The target is a thioesterase from Geobacter.

Target sequence: MNDLFGHIVYSYTRADAINDGVLIDLSERYPEQCGMYRFPVGCTAAVWSLIEHGVAADTGATPAGIVWDILYMSQNYMVARPDEQTVFFDVIIPDARRSKVHRLKAVCHPGDKMEPVITVMLPEED

Starting minibinder: PPPVPSREEGRRVSRELAREVEAAVGDEPEAFFEELFRRFLARFPARESVEVFERGILAVIPR

The two are predicted to dock like this:
Amino acid sequence: MNDLFGHIVYSYTRADAINDGVLIDLSERYPEQCGMYRFPVGCTAAVWSLIEHGVAADTGATPAGIVWDILYMSQNYMVARPDEQTVFFDVIIPDARRSKVHRLKAVCHPGDKMEPVITVMLPEED
Amino acid sequence: PPPVPSREEGRRVSRELAREVEAAVGDEPEAFFEELFRRFLARFPARESVEVFERGILAVIPR
Repeated sequence: MNDLFGHIVYSYTRADAINDGVLIDLSERYPEQCGMYRFPVGCTAAVWSLIEHGVAADTGATPAGIVWDILYMSQNYMVARPDEQTVFFDVIIPDARRSKVHRLKAVCHPGDKMEPVITVMLPEED
Repeated sequence: PPPVPSREEGRRVSRELAREVEAAVGDEPEAFFEELFRRFLARFPARESVEVFERGILAVIPR
């Protein structure tokens, strides 16, 4: 009987991942852009690195602008393929001296309070 | 037995309900999702409708 000696169930939450820098809370940082979605949005550190490289590559680029483009493109693919909890999409992000097409995925899964949340990640990420 | 919607019907009804739910309770994610789910199952009470609702969730992600 685990109640007799106490038992502690440790779980790694979405809040923990954000605090550790594993996930970036886009809804917190870019609420205007993420208002395009009804549910909270985040991205992996790898996707955030793509955003930062785009900003560094193009003096006219901003993090908010690239976030907008990512969300806009992902929602277009959601309309086209709405029968899934994962959508793959293409987005143009500045890179070096030219923009580059990146394939990303958006995954809808339960958040810490069972609300749907969306995480944008590289196709090969889990 | 109670009807289970097709995936296409489920998505269509979820989009319809999303507009009604937003008007009724606002757009705070937890409250919105809870009410959307509740109304969906009120219309399609079979247990199998849960999977149809979940599979159609991308349809209501865009505003």

All structures and binding outcomes here were computed, and none was measured in an experiment.

The first design made the replacement P3S in the binder's N-terminal loop, where the proline had no lasting contact with the target. Predicted affinity fell sharply relative to the starting sequence, its parent. The variant could not be placed reliably on the target. The contacts do not explain this, though the proline may have restrained the binder's own backbone.

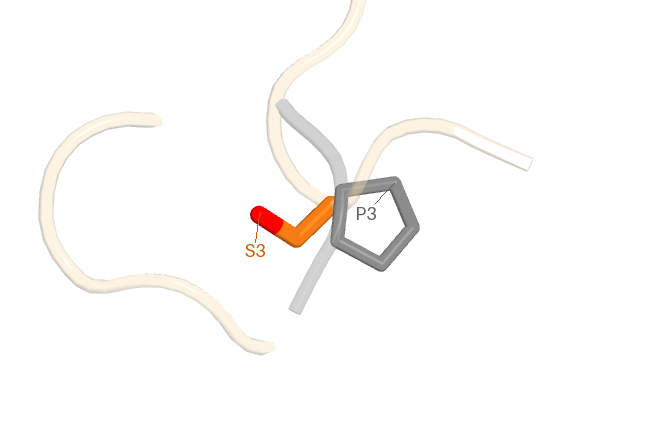
P3S overlaid on the parent's pose, with the old side chain gray and the new one orange; target residues, otherwise blue, are too distant to appear. Dashes in these pictures mark polar contacts in a single prediction; the text counts only contacts that most of the models share.

F32Y added a hydroxyl to a helix 2 phenylalanine that rested against target R38 and F39. The prediction was that binding would be severely compromised, and no dependable bound arrangement emerged. Possibly the site had no room for the hydroxyl, or no partner to hydrogen-bond with it.

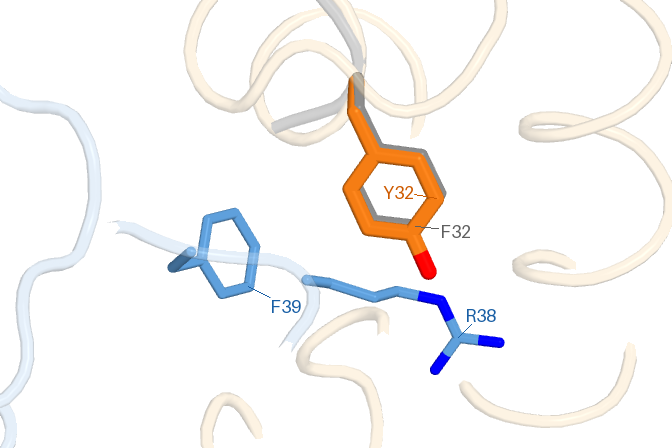
F32Y overlaid on the parent's pose, beside target R38 and F39.

P62F changed a proline in the binder's C-terminal loop that touched target Q75 and M78 and hydrogen-bonded through its backbone to R38. Next to the parent, this variant was predicted to bind better, and it became the new parent. The hydrogen bond was gone, but the ring reached target M36, Y37 and V79 as well as Q75 and M78. Covering more of this largely nonpolar patch probably helped. Elsewhere, binder F33 shifted from target F39 toward M114 and E115.

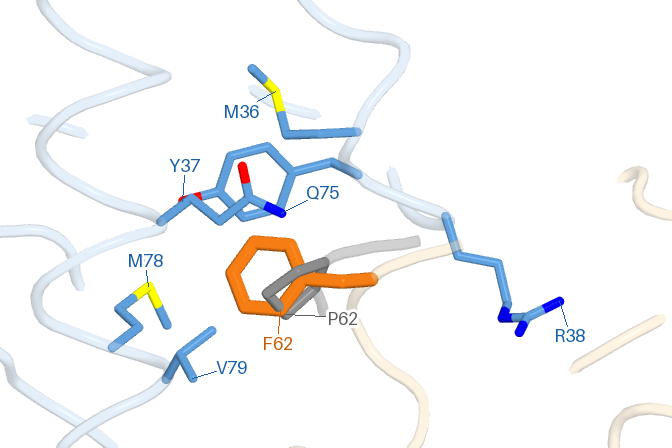
P62F among target M36, Y37, R38, Q75, M78 and V79.

The next design combined F32Y, E54H and I57K. In the parent, F32 lay against target R38 and F39, while in helix 3, E54 had no regular partner and I57 touched target P116. With all three replacements in place, the binder was expected to bind far worse, and its position on the target was uncertain. A lysine in a nonpolar contact could be costly, but F32Y had already caused a similar collapse alone, so little can be concluded about the other two.

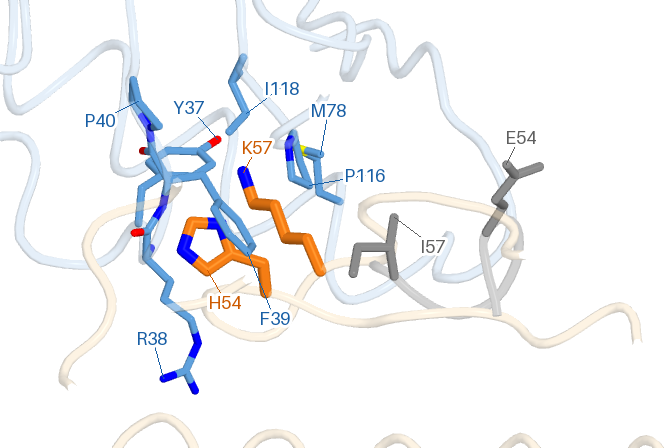
I57K and E54H overlaid on the parent's pose, near target residues including F39, M78, P116 and I118.

R63W replaced the binder's terminal arginine, which hydrogen-bonded to the backbone of target G35, paired backbone to backbone with M36 and leaned on R38. The variant performed worse than the parent in the prediction. Tryptophan kept all these interactions and added packing against target M36, so the contacts alone do not account for the loss. A bulky, rigid ring may be awkward here.

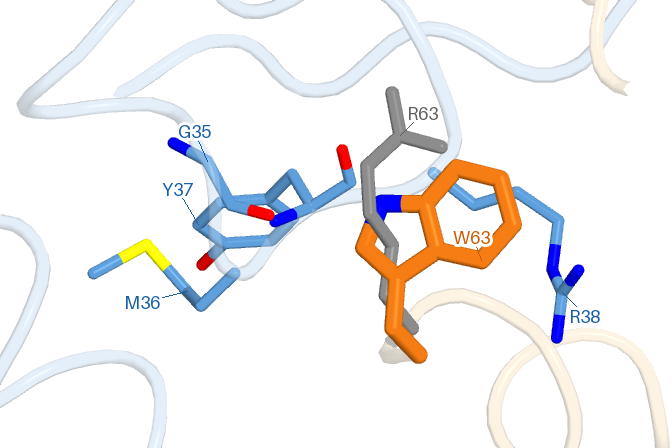
R63W alongside target G35, M36, Y37 and R38.

R63L put a shorter, branched side chain in place of the same arginine, beside target G35, M36 and R38. Computed affinity decreased with the parent as reference. Leucine retained the backbone bond to target M36 and the contact with R38, but lost the bond to G35. Tryptophan had kept that bond and still fallen behind, so side-chain shape seems a likelier common cause.

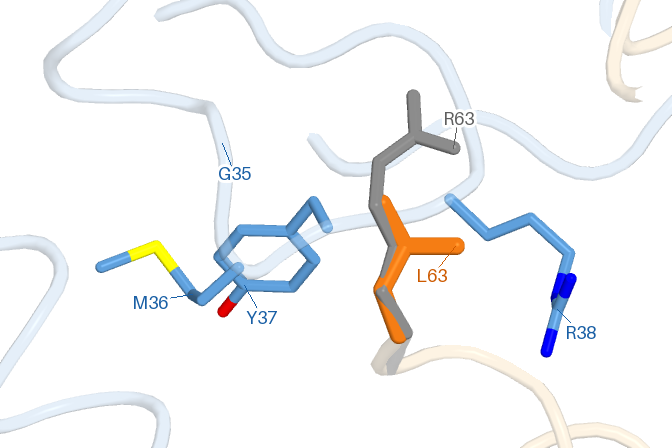
R63L with target residues G35 through R38.

F33K exchanged a helix 2 ring that lay on target M114, E115 and P116 for a lysine. The modelling suggested that binding would be essentially untouched, and the parent kept F33. Lysine still met target P116 and formed a hydrogen bond to the M114 backbone, which may have made up for the lost ring packing.

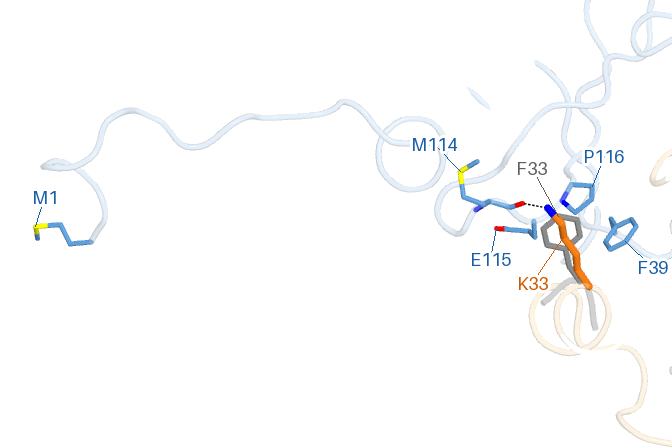
F33K near target F39, M114, E115 and P116.

R63K kept the positive charge at the binder's tip, where arginine contacted target G35, M36 and R38. This variant was predicted to bind about as well as the parent and was not carried forward. Lysine held the backbone bond to target M36 and rested against Y37 and R38. The bond to target G35 thus appeared dispensable, at least with a long, flexible side chain.

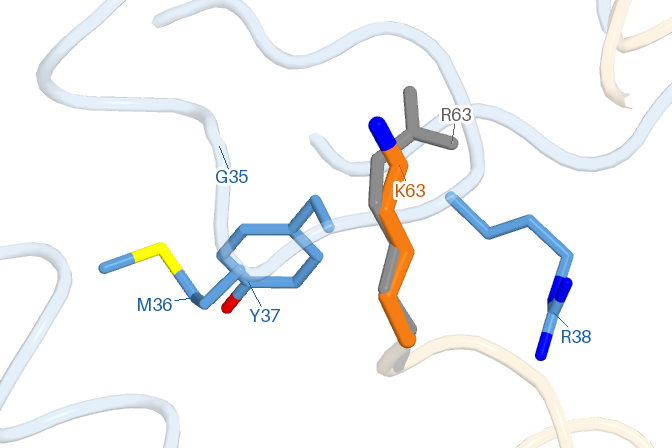
R63K next to target G35, M36, Y37 and R38.

V60Q altered the end of helix 3, where valine's backbone hydrogen-bonded to target R38. With glutamine in place, expected binding was about the same, and valine stayed. The bond persisted, and binder I57 picked up a contact with target F39. An interaction made through the main chain plausibly leaves some freedom in the side chain.

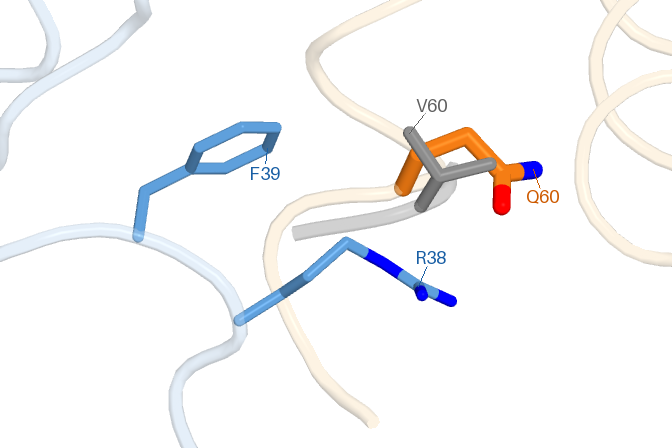
V60Q beside target R38 and F39.

F32L swapped the ring against target R38 and F39 for a smaller aliphatic group. In the prediction, it performed worse than the parent. Leucine touched the same residues, and binder F62 gained a backbone bond to target R38. Taken with F32Y, this suggests a preference for a flat, wholly nonpolar ring, which can lie against both an arginine and another aromatic.

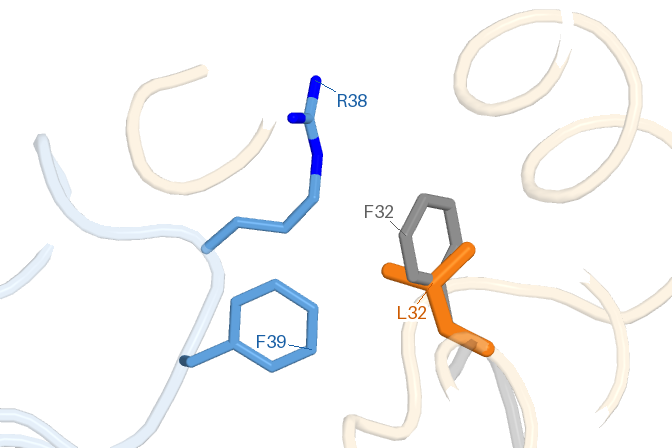
F32L facing target R38 and F39.

F33Y added a hydroxyl to the ring lying on target M114, E115 and P116. Predicted affinity increased, and this design, carrying F33Y and P62F, became the parent. Tyrosine had the same partners as phenylalanine, leaving the gain without an obvious structural cause. Since lysine was also tolerated, the site may suit side chains that combine a nonpolar body with a polar tip.

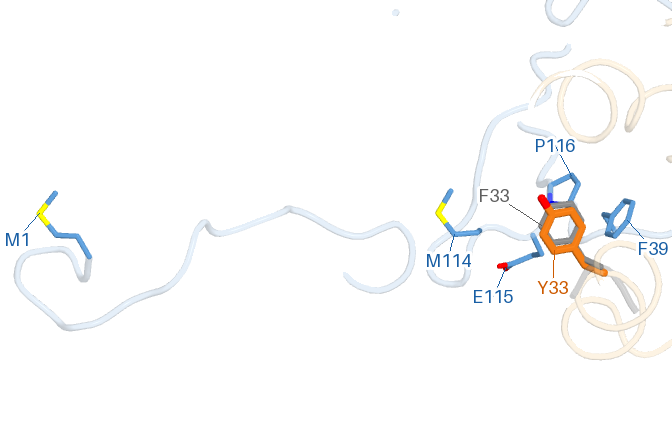
F33Y with target F39, M114, E115 and P116.

S14A, E30L and F37R came together. Binder S14 and F37 had no persistent target contacts, while E30 formed a salt bridge with target K113 but also sat near the negatively charged E115. With these replacements, the binder was expected to bind better, and all three passed into the new parent.

Binder L30 still lay against target K113, whereas the new A14 and R37 stayed out of the interface. Binder Y33 gained a hydrogen bond to the target M114 backbone and I57 reached target F39, while L58 and I61 lost touch with target P82 and M78, respectively. Relief of charge repulsion could have helped, as could alanine's preference for helices, but no replacement was tested separately.

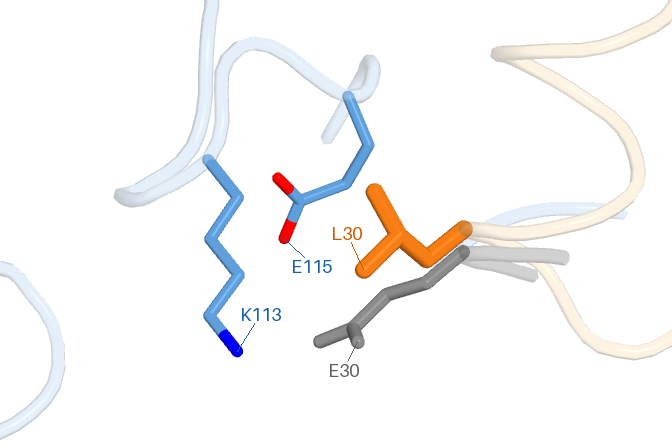
E30L beside target K113 and E115.

R15K changed a helix 1 arginine that only grazed target P82. The variant's computed binding was on par with that of the parent, which was retained. Lysine made no consistent target contact, suggesting that the original one had contributed little.

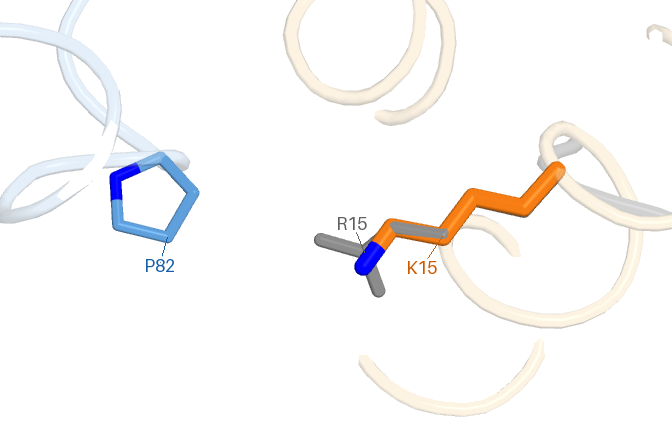
R15K near target P82.

Another design combined R11M, L58A and F62Y. Binder R11 had formed a salt bridge with target D83, L58 had nestled against target D83, E84, Q85 and C108, and F62 had covered target M36, Y37, Q75, M78 and V79. Predicted affinity dropped far below the parent's.

Methionine touched target D83 without the charge pairing, and alanine merely brushed P82 and E84. Tyrosine gained a backbone bond to target R38 but lost M36 and V79. Stripping away the leucine's bulk is a plausible cause, although any of the three replacements could have contributed.

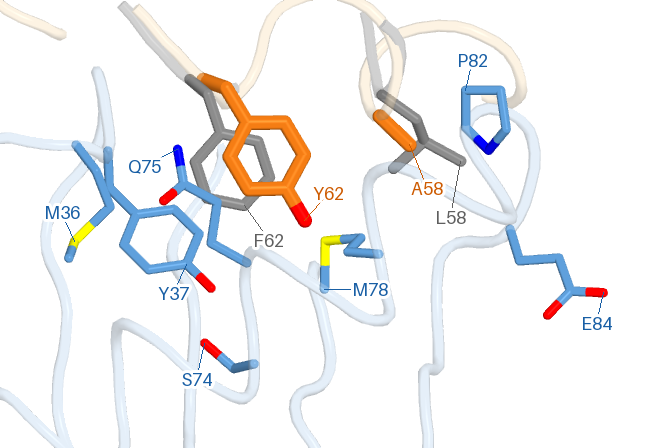
F62Y and L58A among target residues including M36, Y37, Q75, M78, P82 and E84.

E28D shortened an acidic residue in a binder loop that had no stable contact with the target. According to the prediction, binding would be largely unaffected, so the parent stood. Aspartate also stayed clear of the target, as might be expected of a conservative change outside the interface.

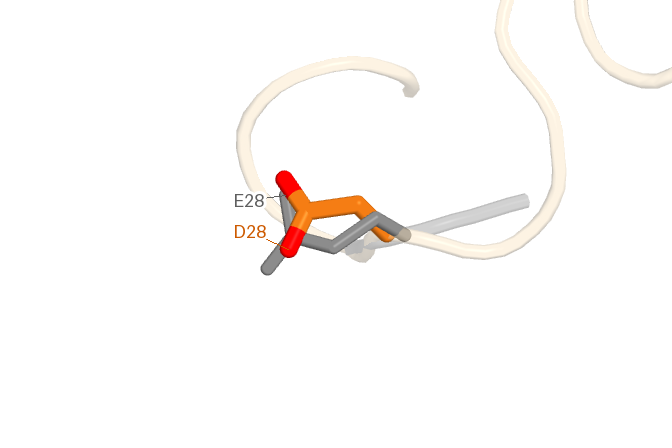
E28D, with no target residue near enough to show.

E48D made the same exchange in helix 3, at another glutamate without a regular target partner. The variant was modelled as binding about as well as the parent and was not kept. Aspartate found no partner either, and the helix apparently tolerated it.

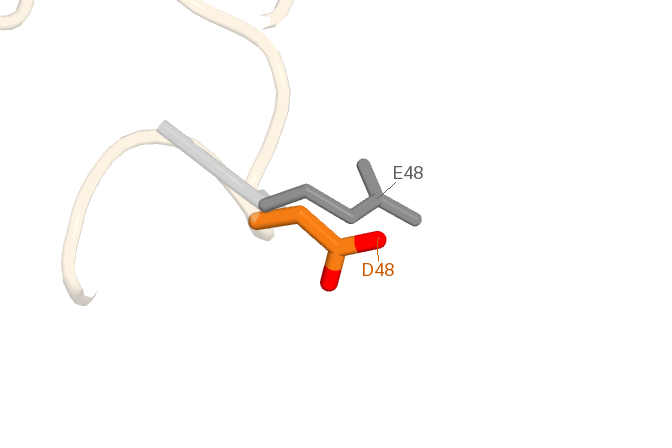
E48D, with no target residue within drawing range.

L58S, I61M and F62Y were then made together. Binder L58 had contacted target D83, E84, Q85 and C108, I61 had paired its backbone with target R38 and touched F39, and F62 had occupied the patch around target Y37 and M78. With this combination, the binder was expected to bind far worse than the parent.

Serine touched only target M78, and tyrosine lost target M36. Methionine kept the isoleucine's interactions and extended to target M78, C108 and I118, so extra contacts were no guarantee of improvement. Both designs containing F62Y also shrank L58, which casts suspicion on the two changes without separating them.

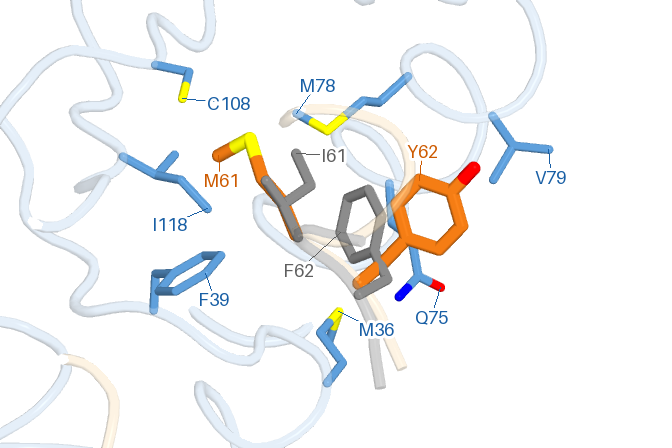
I61M and F62Y with target M36, F39, Q75, M78, V79, C108 and I118.

I57V trimmed a helix 3 side chain that sat against target F39 and P116. Its predicted performance was level with the parent's, and isoleucine was retained. Valine reached both residues, so the smaller hydrophobic group seemed sufficient. Binder Y33 lost its hydrogen bond to target M114 at no evident cost, which argues against that bond being essential.

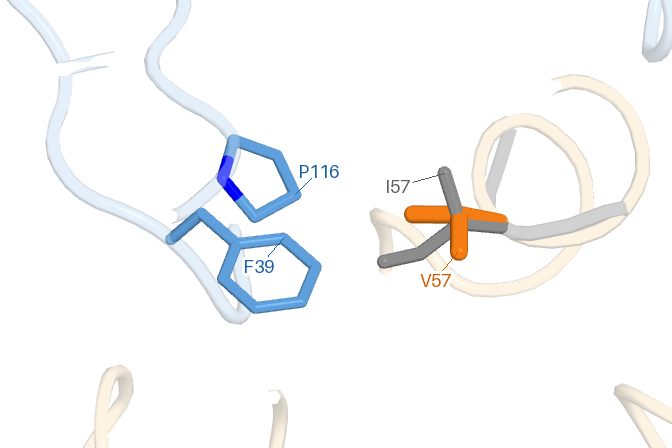
I57V beside target F39 and P116.

R63M put an uncharged, unbranched chain in place of the arginine contacting target G35, M36 and R38. Computed affinity was roughly maintained, and the parent was unchanged. Methionine kept the backbone bond to target M36 and lay against M36 and R38, while the bond to G35 disappeared, as did the salt bridge from binder R11 to target D83. Across the replacements at position 63, length and flexibility appeared to matter more than charge.

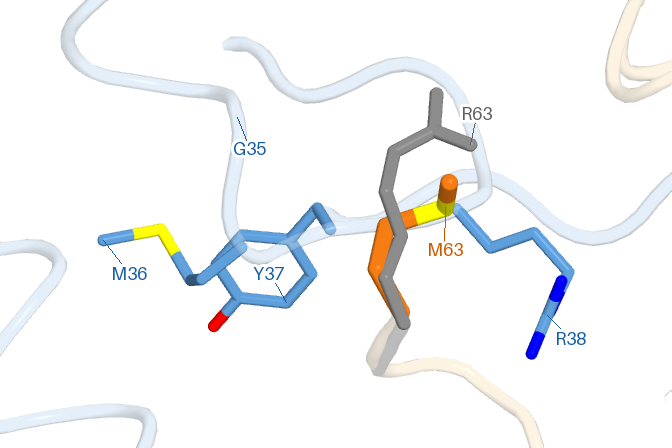
R63M alongside target G35, M36, Y37 and R38.

The best design overall carried S14A, E30L, F33Y, F37R and P62F. It was predicted to bind far better than the starting binder, with a confidently modelled interface.

Final sequence: PPPVPSREEGRRVARELAREVEAAVGDEPLAFYEELRRRFLARFPARESVEVFERGILAVIFR

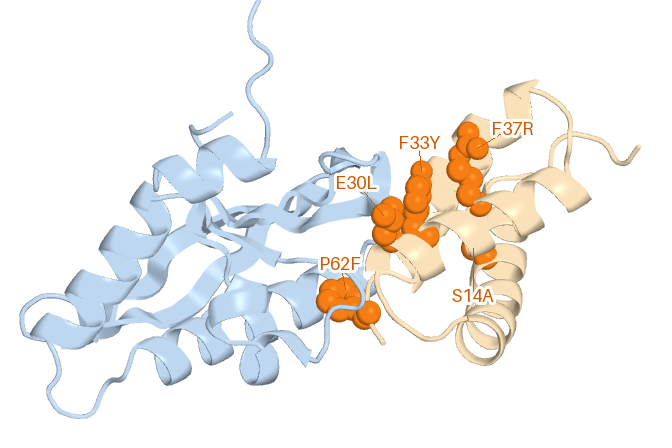
The whole final complex, with the target pale blue, the binder pale orange and the side chains that differ from the start as orange spheres.

For this target, the predictions favored a binder whose C-terminal backbone hydrogen-bonded to target M36 and R38 through positions 60, 61 and 63, with hydrophobic side chains gripping the surrounding surface. The clearest preferences were phenylalanine at binder position 62, covering the patch around target Y37, M78 and V79, phenylalanine at 32, against target R38 and F39, and tyrosine at 33, over target M114 to P116. Position 57 accepted isoleucine or valine, and position 63 suited a long, flexible arginine, lysine or methionine. Leucines at 30 and 58 were supported only by combined replacements. The best design also had salt bridges from binder E22 to target R38, which was never varied, and from binder R11 to target D83, which seemed dispensable.

The predictions argued against tyrosine or leucine at binder position 32, tryptophan or leucine at 63, and shrinking L58 together with F62Y. They also favored keeping binder P3 over serine, despite its distance from the target.